# A minibinder against an Actinomycetes acyltransferase

The starting design, an 89-residue minibinder, sat with a short strand and three helices against an acyltransferase from an Actinomycetes bacterium.

Target sequence, possibly one domain of the enzyme: MWKPTTIFNEQYIHIGENTLIGPDISLSAGMVPGQECITNPVVTIGDRCLIGRGSGIVGHFSIEIGDDVWTGHNVYITDQNHGYEDVSLPISKQSQPERAVKIGSGSWLGYGSVVLPGVTIGEHCVIGANSVVTRDVPSYSVAVGVPARVIKRYINGSWVEVD

Starting binder: SIYIILSSSKNPKEIAKILLEMMQNFLKMMEEFEDDFDDAGGIKKKYKDFSEFYDKKKARYEKLEDEGGSDDDYEDLVEEIIDFLFDVF

The two are predicted to dock like this:
Amino acid sequence: MWKPTTIFNEQYIHIGENTLIGPDISLSAGMVPGQECITNPVVTIGDRCLIGRGSGIVGHFSIEIGDDVWTGHNVYITDQNHGYEDVSLPISKQSQPERAVKIGSGSWLGYGSVVLPGVTIGEHCVIGANSVVTRDVPSYSVAVGVPARVIKRYINGSWVEVD
Amino acid sequence: SIYIILSSSKNPKEIAKILLEMMQNFLKMMEEFEDDFDDAGGIKKKYKDFSEFYDKKKARYEKLEDEGGSDDDYEDLVEEIIDFLFDVF
């Protein structure tokens, strides 16, 4: 079994049963290999998930992905803004805002979408392709755009448009 | 293509069955959005392509089961399903 392009600090990463991790992905805990993380696990991916080719799941504090979550190609999920490119300190010592991310079971993230720190996406949500999720998405919602906004909700047995 | 499957099973027939069940469940989710996402690059086309692929591979699985397919046959089926999934998603 070949390893994806970038995986490090696997002791802080949990991946559930029957989950498929695509090629060319970034899957990491912490800023650098060998880092002791303050949380364990830092990244959780549940059962029966599909993580699309080229995606990044880059955790520094807490990323929790439920069961039956499918993503398209090149989806990016992070619990830290700005990365390490903010240069007031050496990259290895850079302090970054870290806010937990949660993606509820049964959600579908369209290709090229981005989930920013501190976001909770509920259960059974659809995130449109190339959307940037900057705020929470309630369960049973469709959100699209940059920034993503909820455009549909499941109400009384059907998906209805919302304003 | 380099990928990771995290499964307790090493039996390719069982893995193929699990993948097909996962695809079936995802198809049920896509069906919920059939009328809600009709756009030009659309979920309807993606649903149709996915559904046709699923039907074909499910039929192949059942034929292998009836004929007593080899582990190699099931491994080929698993590889086809995984290649499709990572080409589509």

All structures and binding outcomes here were computed, and none was measured.

The binder's strand paired through Ile4 and Leu6 with the target backbone at Asn18, Thr19 and Ile21. Helix 1 crossed the target's Trp70 and Trp108 and reached Val126, Val142 and Trp159, while helix 2 also touched Trp70 and Trp108. Near the binder's C-terminus, Leu85, Phe86 and Phe89 gathered around target Leu50. This design was the first baseline, the best so far, on which each trial was built and against which it was judged.

## The two termini and helix 1

Trial 1 put valine in place of binder Tyr3, proline in place of Met22 and glutamine in place of Phe89. The combination was predicted to leave the binder far less able to bind. Gln89 kept none of the phenylalanine's contacts with target Leu50, Trp70, Gly72, His73 and Trp108. Pro22 retained target Trp70 but lost Arg48, and Val3, like the tyrosine, only grazed the surface. Proline lacks an amide hydrogen and may have disturbed helix 1, but the three effects could not be separated.

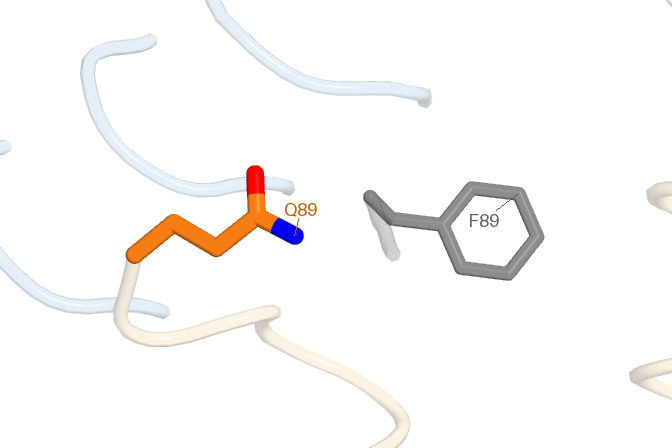
Glutamine in place of binder Phe89, with the old binder laid onto the new pose, the old side chain gray and the new orange; target residues, otherwise blue, are too distant to draw. In every panel, a dashed line is a polar contact in that particular model; a bond that most other predictions lack is treated as absent in the text.

Trial 2 combined tryptophan in place of binder Ile4, leucine in place of Asp87 and isoleucine in place of Phe89. The modelled binder was likely much looser than the baseline. Trp4 lost the backbone hydrogen bond to target Ile21, and binder Ser8 lost its bond to target Glu17. Ile89 kept target Leu50 and Trp70 but not Trp108, while position 87 still only brushed target His73. Disrupted strand pairing was a plausible cause, though it was not isolated.

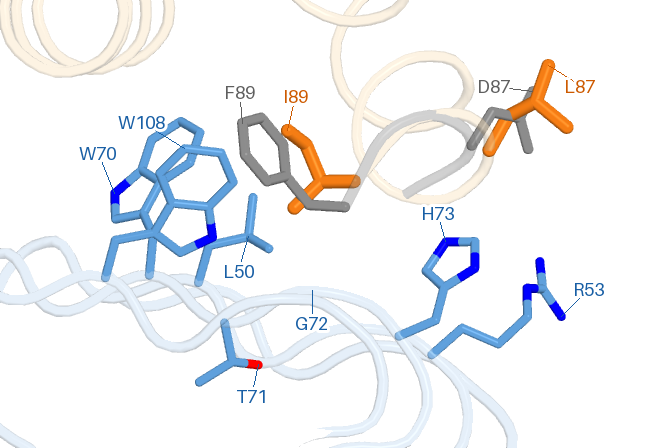
Isoleucine in place of binder Phe89 and leucine in place of Asp87, with target Leu50, Arg53, Trp70, His73 and Trp108.

## The paired strand and the surface around target Val126

Trial 3 introduced phenylalanine in place of binder Ile5, lysine in place of Ser8 and phenylalanine in place of Met29. Relative to the baseline, predicted binding improved, and all three were carried forward. Phe5 rested against target Asn18 and Leu20, where isoleucine had made only glancing contact, and Lys8 lay against target Glu17. Met29 had touched target Ser107 and Trp108, whereas Phe29 spanned Trp108, His124 and Val126. The broader rings probably covered the surface better, although contacts elsewhere came and went and no single substitution could take the credit.

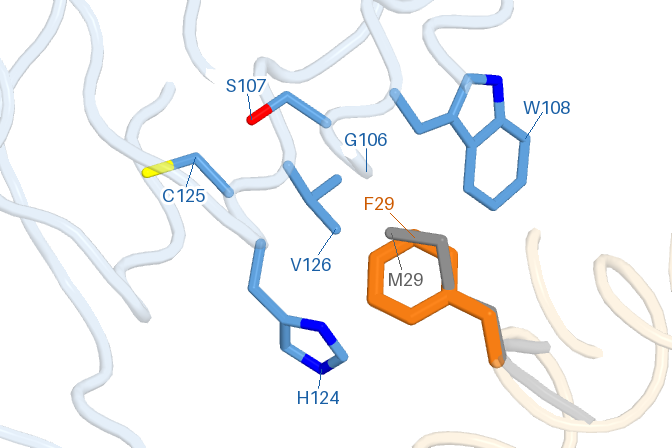
Phenylalanine in place of binder Met29, with target Ser107, Trp108, His124 and Val126.

Trial 4 put asparagine in place of binder Leu6. This was predicted to leave the binder better able to bind, and it joined the baseline. Leucine had leaned on target Ile15. Asparagine instead hydrogen-bonded to the backbone of target Ile15 and Gly16, preserving the main-chain pairing with Asn18 and Thr19. A polar amide presumably suited the exposed backbone at this turn better than a hydrocarbon did.

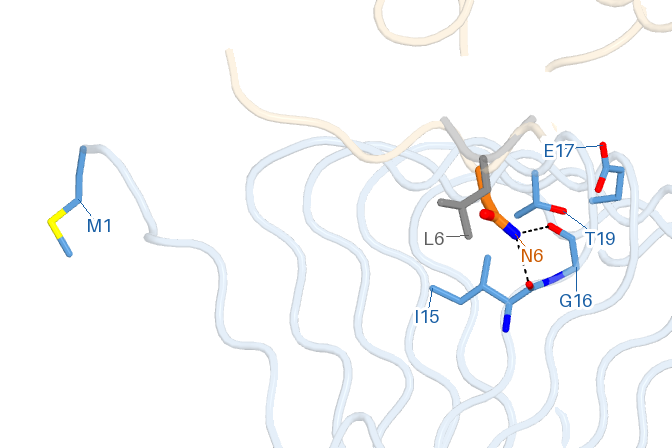
Asparagine in place of binder Leu6, with target Ile15, Gly16, Glu17 and Thr19.

Trial 5 tested histidine in place of binder Phe33. The modelled binder was likely on par with the baseline, so phenylalanine stayed. Of target Val126, Val142 and Trp159, the smaller, more polar ring retained only the tryptophan, and neighbouring contacts with target His124 thinned. Binder Phe37 picked up target Val126, which may have compensated.

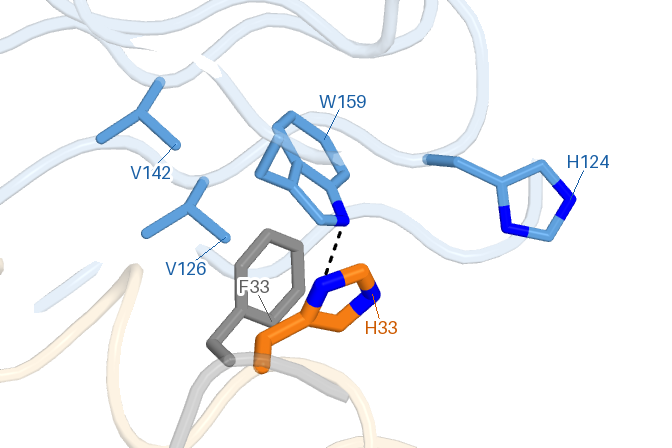
Histidine in place of binder Phe33, with target His124, Val126, Val142 and Trp159.

## Around target Pro23 and Trp108

Trial 6 put asparagine in place of binder Ile2. Relative to the baseline, computed binding was essentially unchanged, and the substitution was not kept. Isoleucine had skimmed target Gly22 and Pro23. Asparagine settled against Pro23, but binder Ser1 let go of it, suggesting that one contact had simply replaced another.

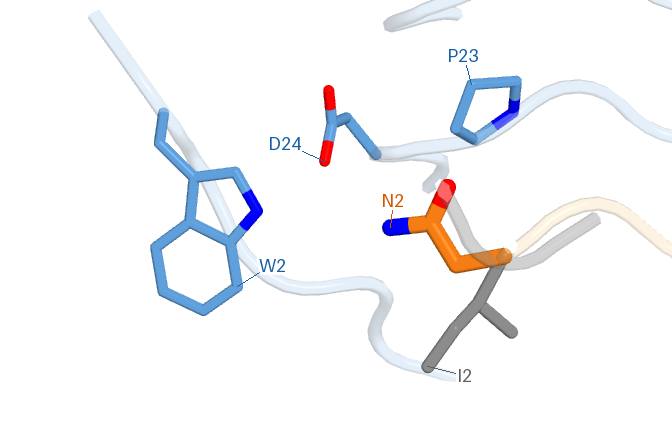
Asparagine in place of binder Ile2, with target Trp2, Pro23 and Asp24.

Trial 7 used methionine in place of binder Ile43, in helix 2. The variant was expected to bind about as well, and the baseline stood. Isoleucine had touched target Trp108, whereas methionine found no lasting partner. That contact apparently mattered little, perhaps because binder Phe26 and Phe29 also covered the tryptophan.

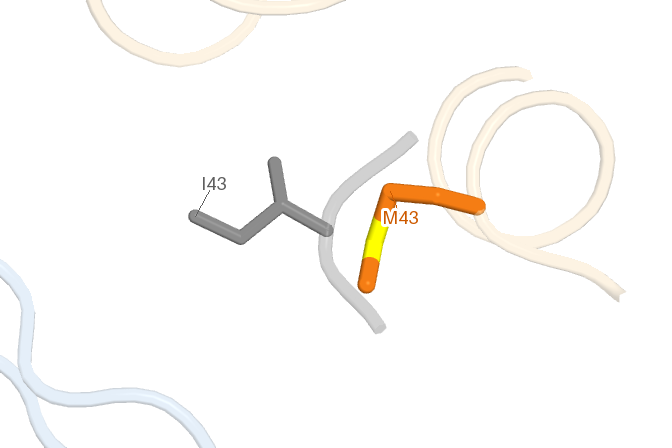
Methionine in place of binder Ile43, with the old binder laid onto the new pose and no target residue near enough to draw.

Trial 8 put tyrosine in place of binder Phe86, in helix 3. The modelled binder was likely looser than the baseline and was set aside. Phenylalanine had nestled among target Leu20, Ile21, Gly22, Pro23 and Leu50. Tyrosine kept only Pro23 of these and added Arg53. Burying a hydroxyl without a partner is costly, so this largely nonpolar site probably could not seat the longer, more polar side chain in the same way.

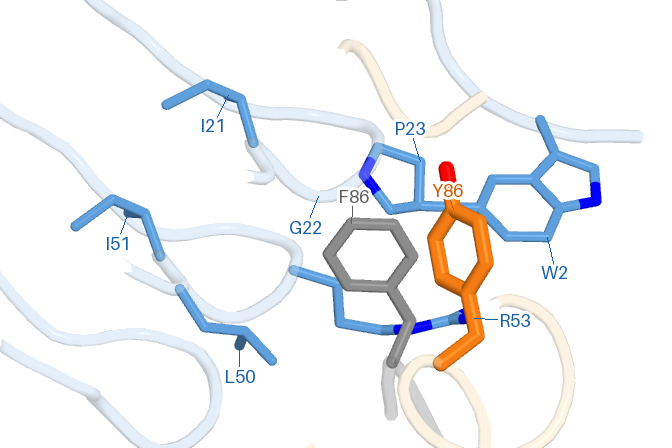
Tyrosine in place of binder Phe86, with target Ile21, Gly22, Pro23, Leu50 and Arg53.

Trial 9 combined phenylalanine in place of binder Lys8, leucine in place of Phe29 and alanine in place of Glu32. Relative to the baseline, predicted binding deteriorated sharply. Phe8 still lay against target Glu17 but lost the backbone hydrogen bond. Leu29 held target Trp108 and His124 without reaching Val126, and Ala32 gave up both packing and a hydrogen bond with His124. Any of these losses could have contributed, and new contacts from binder Met30 and Phe89 evidently did not offset them.

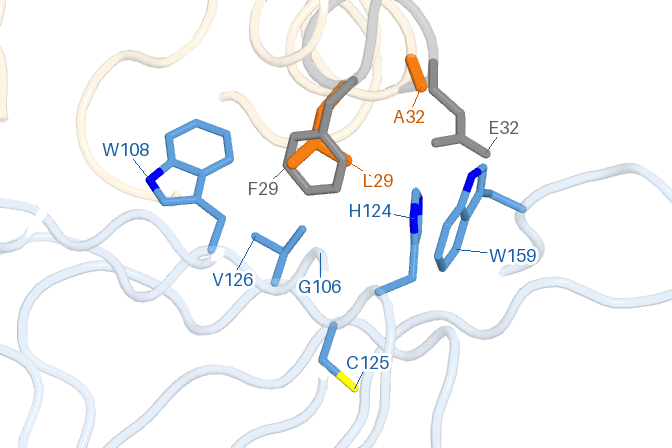
Leucine in place of binder Phe29 and alanine in place of Glu32, with target Trp108, His124, Val126 and Trp159.

## Helix 3, the strand and the tail

Trial 10 put glutamate in place of binder Asp73, in helix 3. This was predicted to leave the binder about as able to bind, and it was not adopted. Neither residue made a persistent target contact, so an extra methylene with the same charge presumably had little to act on.

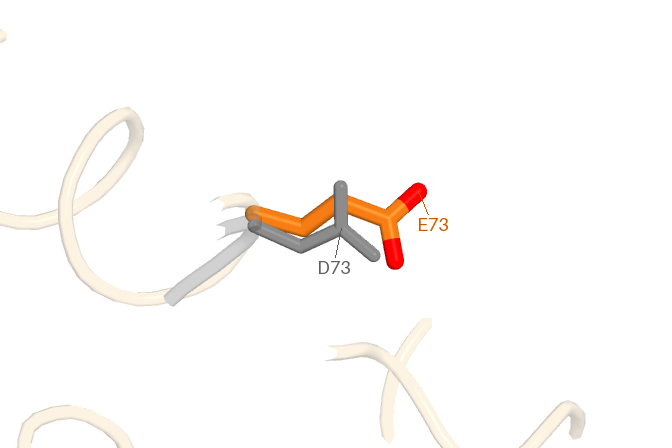
Glutamate in place of binder Asp73, with no target residue near enough to draw.

Trial 11 tested glutamine in place of binder Asn6. The modelled binder was likely level with the baseline, which kept asparagine. Glutamine preserved the strand pairing but rested against target Ile15 and Gly16 instead of hydrogen-bonding to them. Those particular bonds therefore seemed dispensable: either amide suited the turn, with packing perhaps standing in for the bonds.

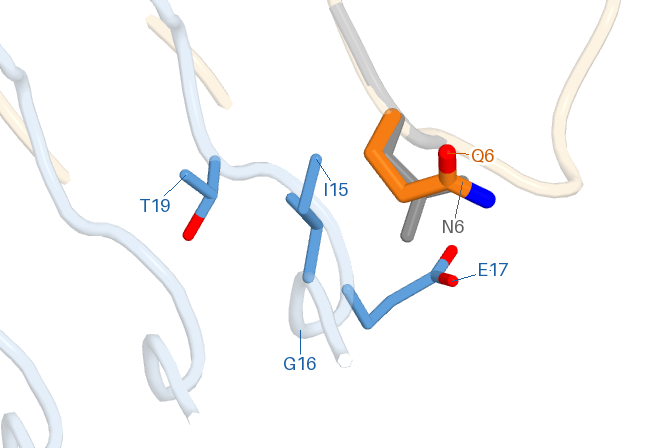
Glutamine in place of binder Asn6, with target Ile15, Gly16, Glu17 and Thr19.

Trial 12 put leucine in place of binder Phe89. Relative to the baseline, computed binding held roughly steady, and phenylalanine remained. In this baseline the terminal ring lay against just Trp70 and Trp108 of the target. Leucine reached both, so touching them did not require an aromatic side chain.

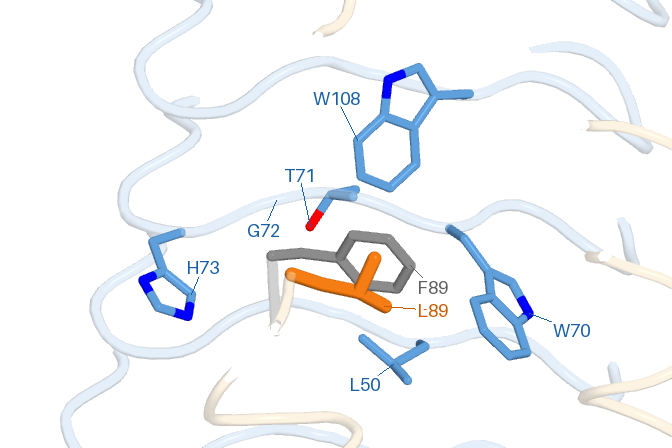
Leucine in place of binder Phe89, with target Leu50, Trp70, His73 and Trp108.

## Helix 1 beside target Asn18 and Arg48

Trial 13 introduced serine in place of binder Ile18. The variant was expected to bind about equally well and was not retained. Isoleucine had pressed on target Asn18, which serine scarcely reached. Binder Lys8 and Met22 gained contacts with that asparagine as Ser7 lost its hydrogen bond, and binder Asp87 lost a salt bridge to target Arg53. The gains and losses may have balanced.

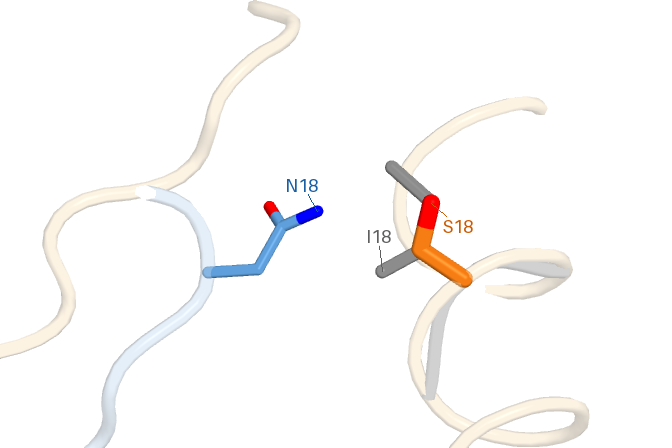
Serine in place of binder Ile18, with target Asn18.

Trial 14 put glutamate in place of binder Met22. The modelled binder was likely about as tight as the baseline, so methionine stayed. Methionine had touched target Arg48 and Trp70, whereas glutamate kept only Arg48, without forming a salt bridge despite the opposite charges. Binder Phe33 and Phe86 also shed some packing. The contacts did not explain why these losses were tolerated.

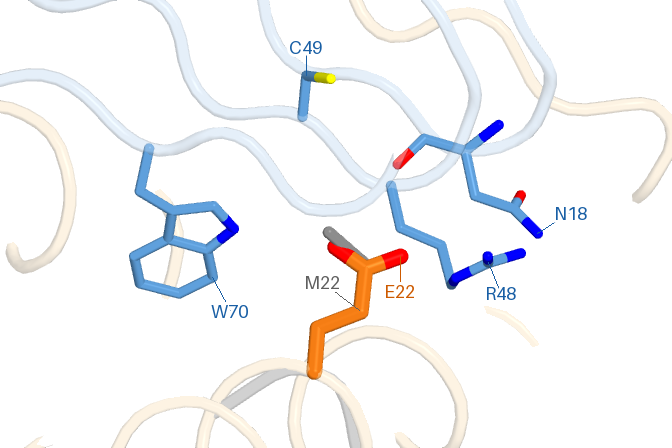
Glutamate in place of binder Met22, with target Asn18, Arg48, Cys49 and Trp70.

## The patch around target Leu20 and Leu50

Trial 15 tested serine in place of binder Phe89. Relative to the baseline, predicted binding hardly moved, and nothing was carried forward. Serine abandoned target Trp70 and Trp108 and only skirted Leu50 and the loop from Thr71 to His73. Binder Met30 gained contact with target Trp108, and Phe37 with target Val126. Either these compensated or the terminal side chain contributed little in this baseline.

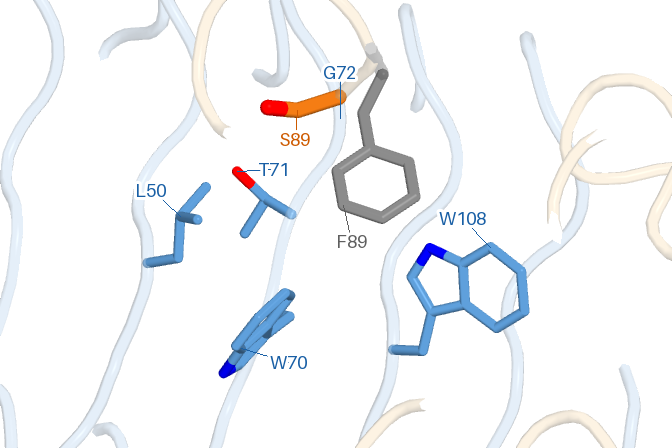
Serine in place of binder Phe89, with target Leu50, Trp70, Thr71, Gly72 and Trp108.

Trial 16 put leucine in place of binder Phe86. This was predicted to leave the binder about as capable as before, and the baseline stood. Leucine kept target Leu20 and Pro23, lost Ile21, Gly22 and Leu50, and added a backbone hydrogen bond to His73. Binder Leu85 also reached target Leu20. Set beside the tyrosine result, this suggested that nonpolar character mattered more here than aromaticity.

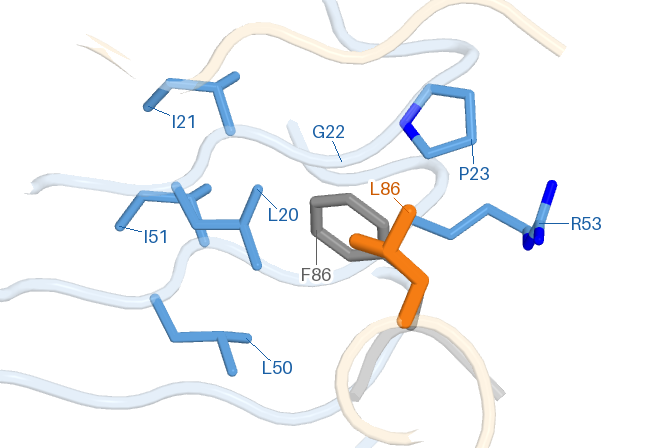
Leucine in place of binder Phe86, with target Leu20, Ile21, Pro23 and Leu50.

Trial 17 used methionine in place of binder Phe89. The modelled binder was likely comparable to the baseline and did not replace it. Methionine retained target Trp70 and Trp108, adding Leu50 and a main-chain hydrogen bond to His73. Extra contacts brought no clear benefit, consistent with a permissive chain end.

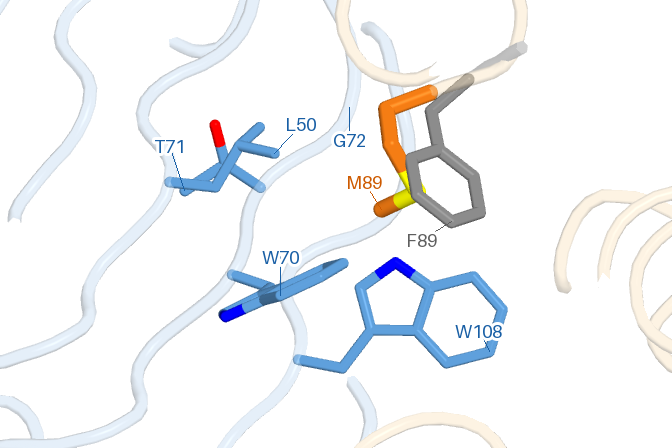
Methionine in place of binder Phe89, with target Leu50, Trp70, Gly72 and Trp108.

Trial 18 combined phenylalanine in place of binder Leu19, valine in place of Ile82 and alanine in place of Leu85. Relative to the baseline, computed binding deteriorated. Phe19 made firmer contact with target Leu20, but Val82 barely reached it and binder Phe86 lost it. Ala85 gave up target Trp70 and only grazed Leu50, and the salt bridge from binder Asp87 to target Arg53 disappeared. Trimming helix 3 may have outweighed the added ring, though none of the three was tested alone.

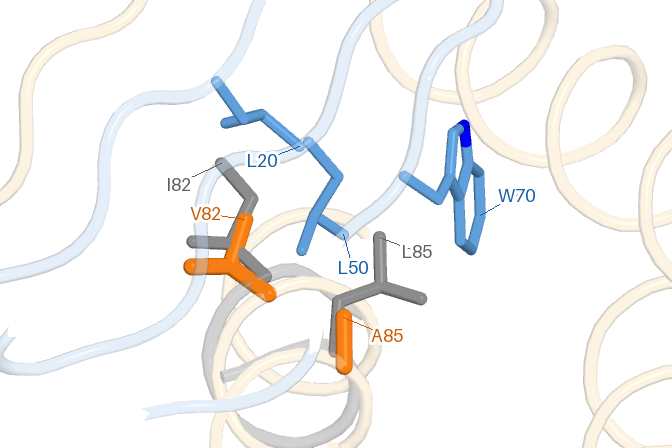
Alanine in place of binder Leu85 and valine in place of Ile82, with target Leu20, Leu50 and Trp70.

## The whole interface

The best design came from trial 4 and carried Phe5, Asn6, Lys8 and Phe29. It was predicted to bind far better than the starting design, with a confidently modelled interface.

Final binder: SIYIFNSKSKNPKEIAKILLEMMQNFLKFMEEFEDDFDDAGGIKKKYKDFSEFYDKKKARYEKLEDEGGSDDDYEDLVEEIIDFLFDVF

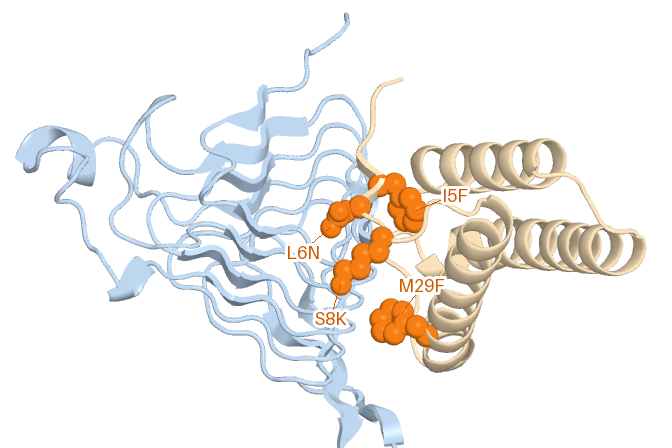
The whole final complex, with the target pale blue, the binder pale orange and side chains that differ from the start as orange spheres.

The predictions favored a binder strand paired with the target's Asn18 to Ile21 edge through positions 4 and 6, with asparagine or glutamine rather than leucine at 6. They favored Phe5, Lys8 and Phe29 as a group, with the ring at 29 spanning target Trp108, His124 and Val126, beside binder Glu32 bonded to that histidine. On helix 3 they favored phenylalanine or leucine at 86 and, less certainly, full-sized aliphatic side chains at 82 and 85 over target Leu20, Leu50 and Trp70. Binder positions 2, 18, 22, 33, 43, 73 and 89 tolerated the single substitutions tried, without clear gain.

The clearest thing to avoid was tyrosine at 86. Proline within helix 1, tryptophan at 4, phenylalanine at 8 and smaller side chains at 29, 32, 82 or 85 also warranted caution, although the predictions disfavored them only as parts of combinations.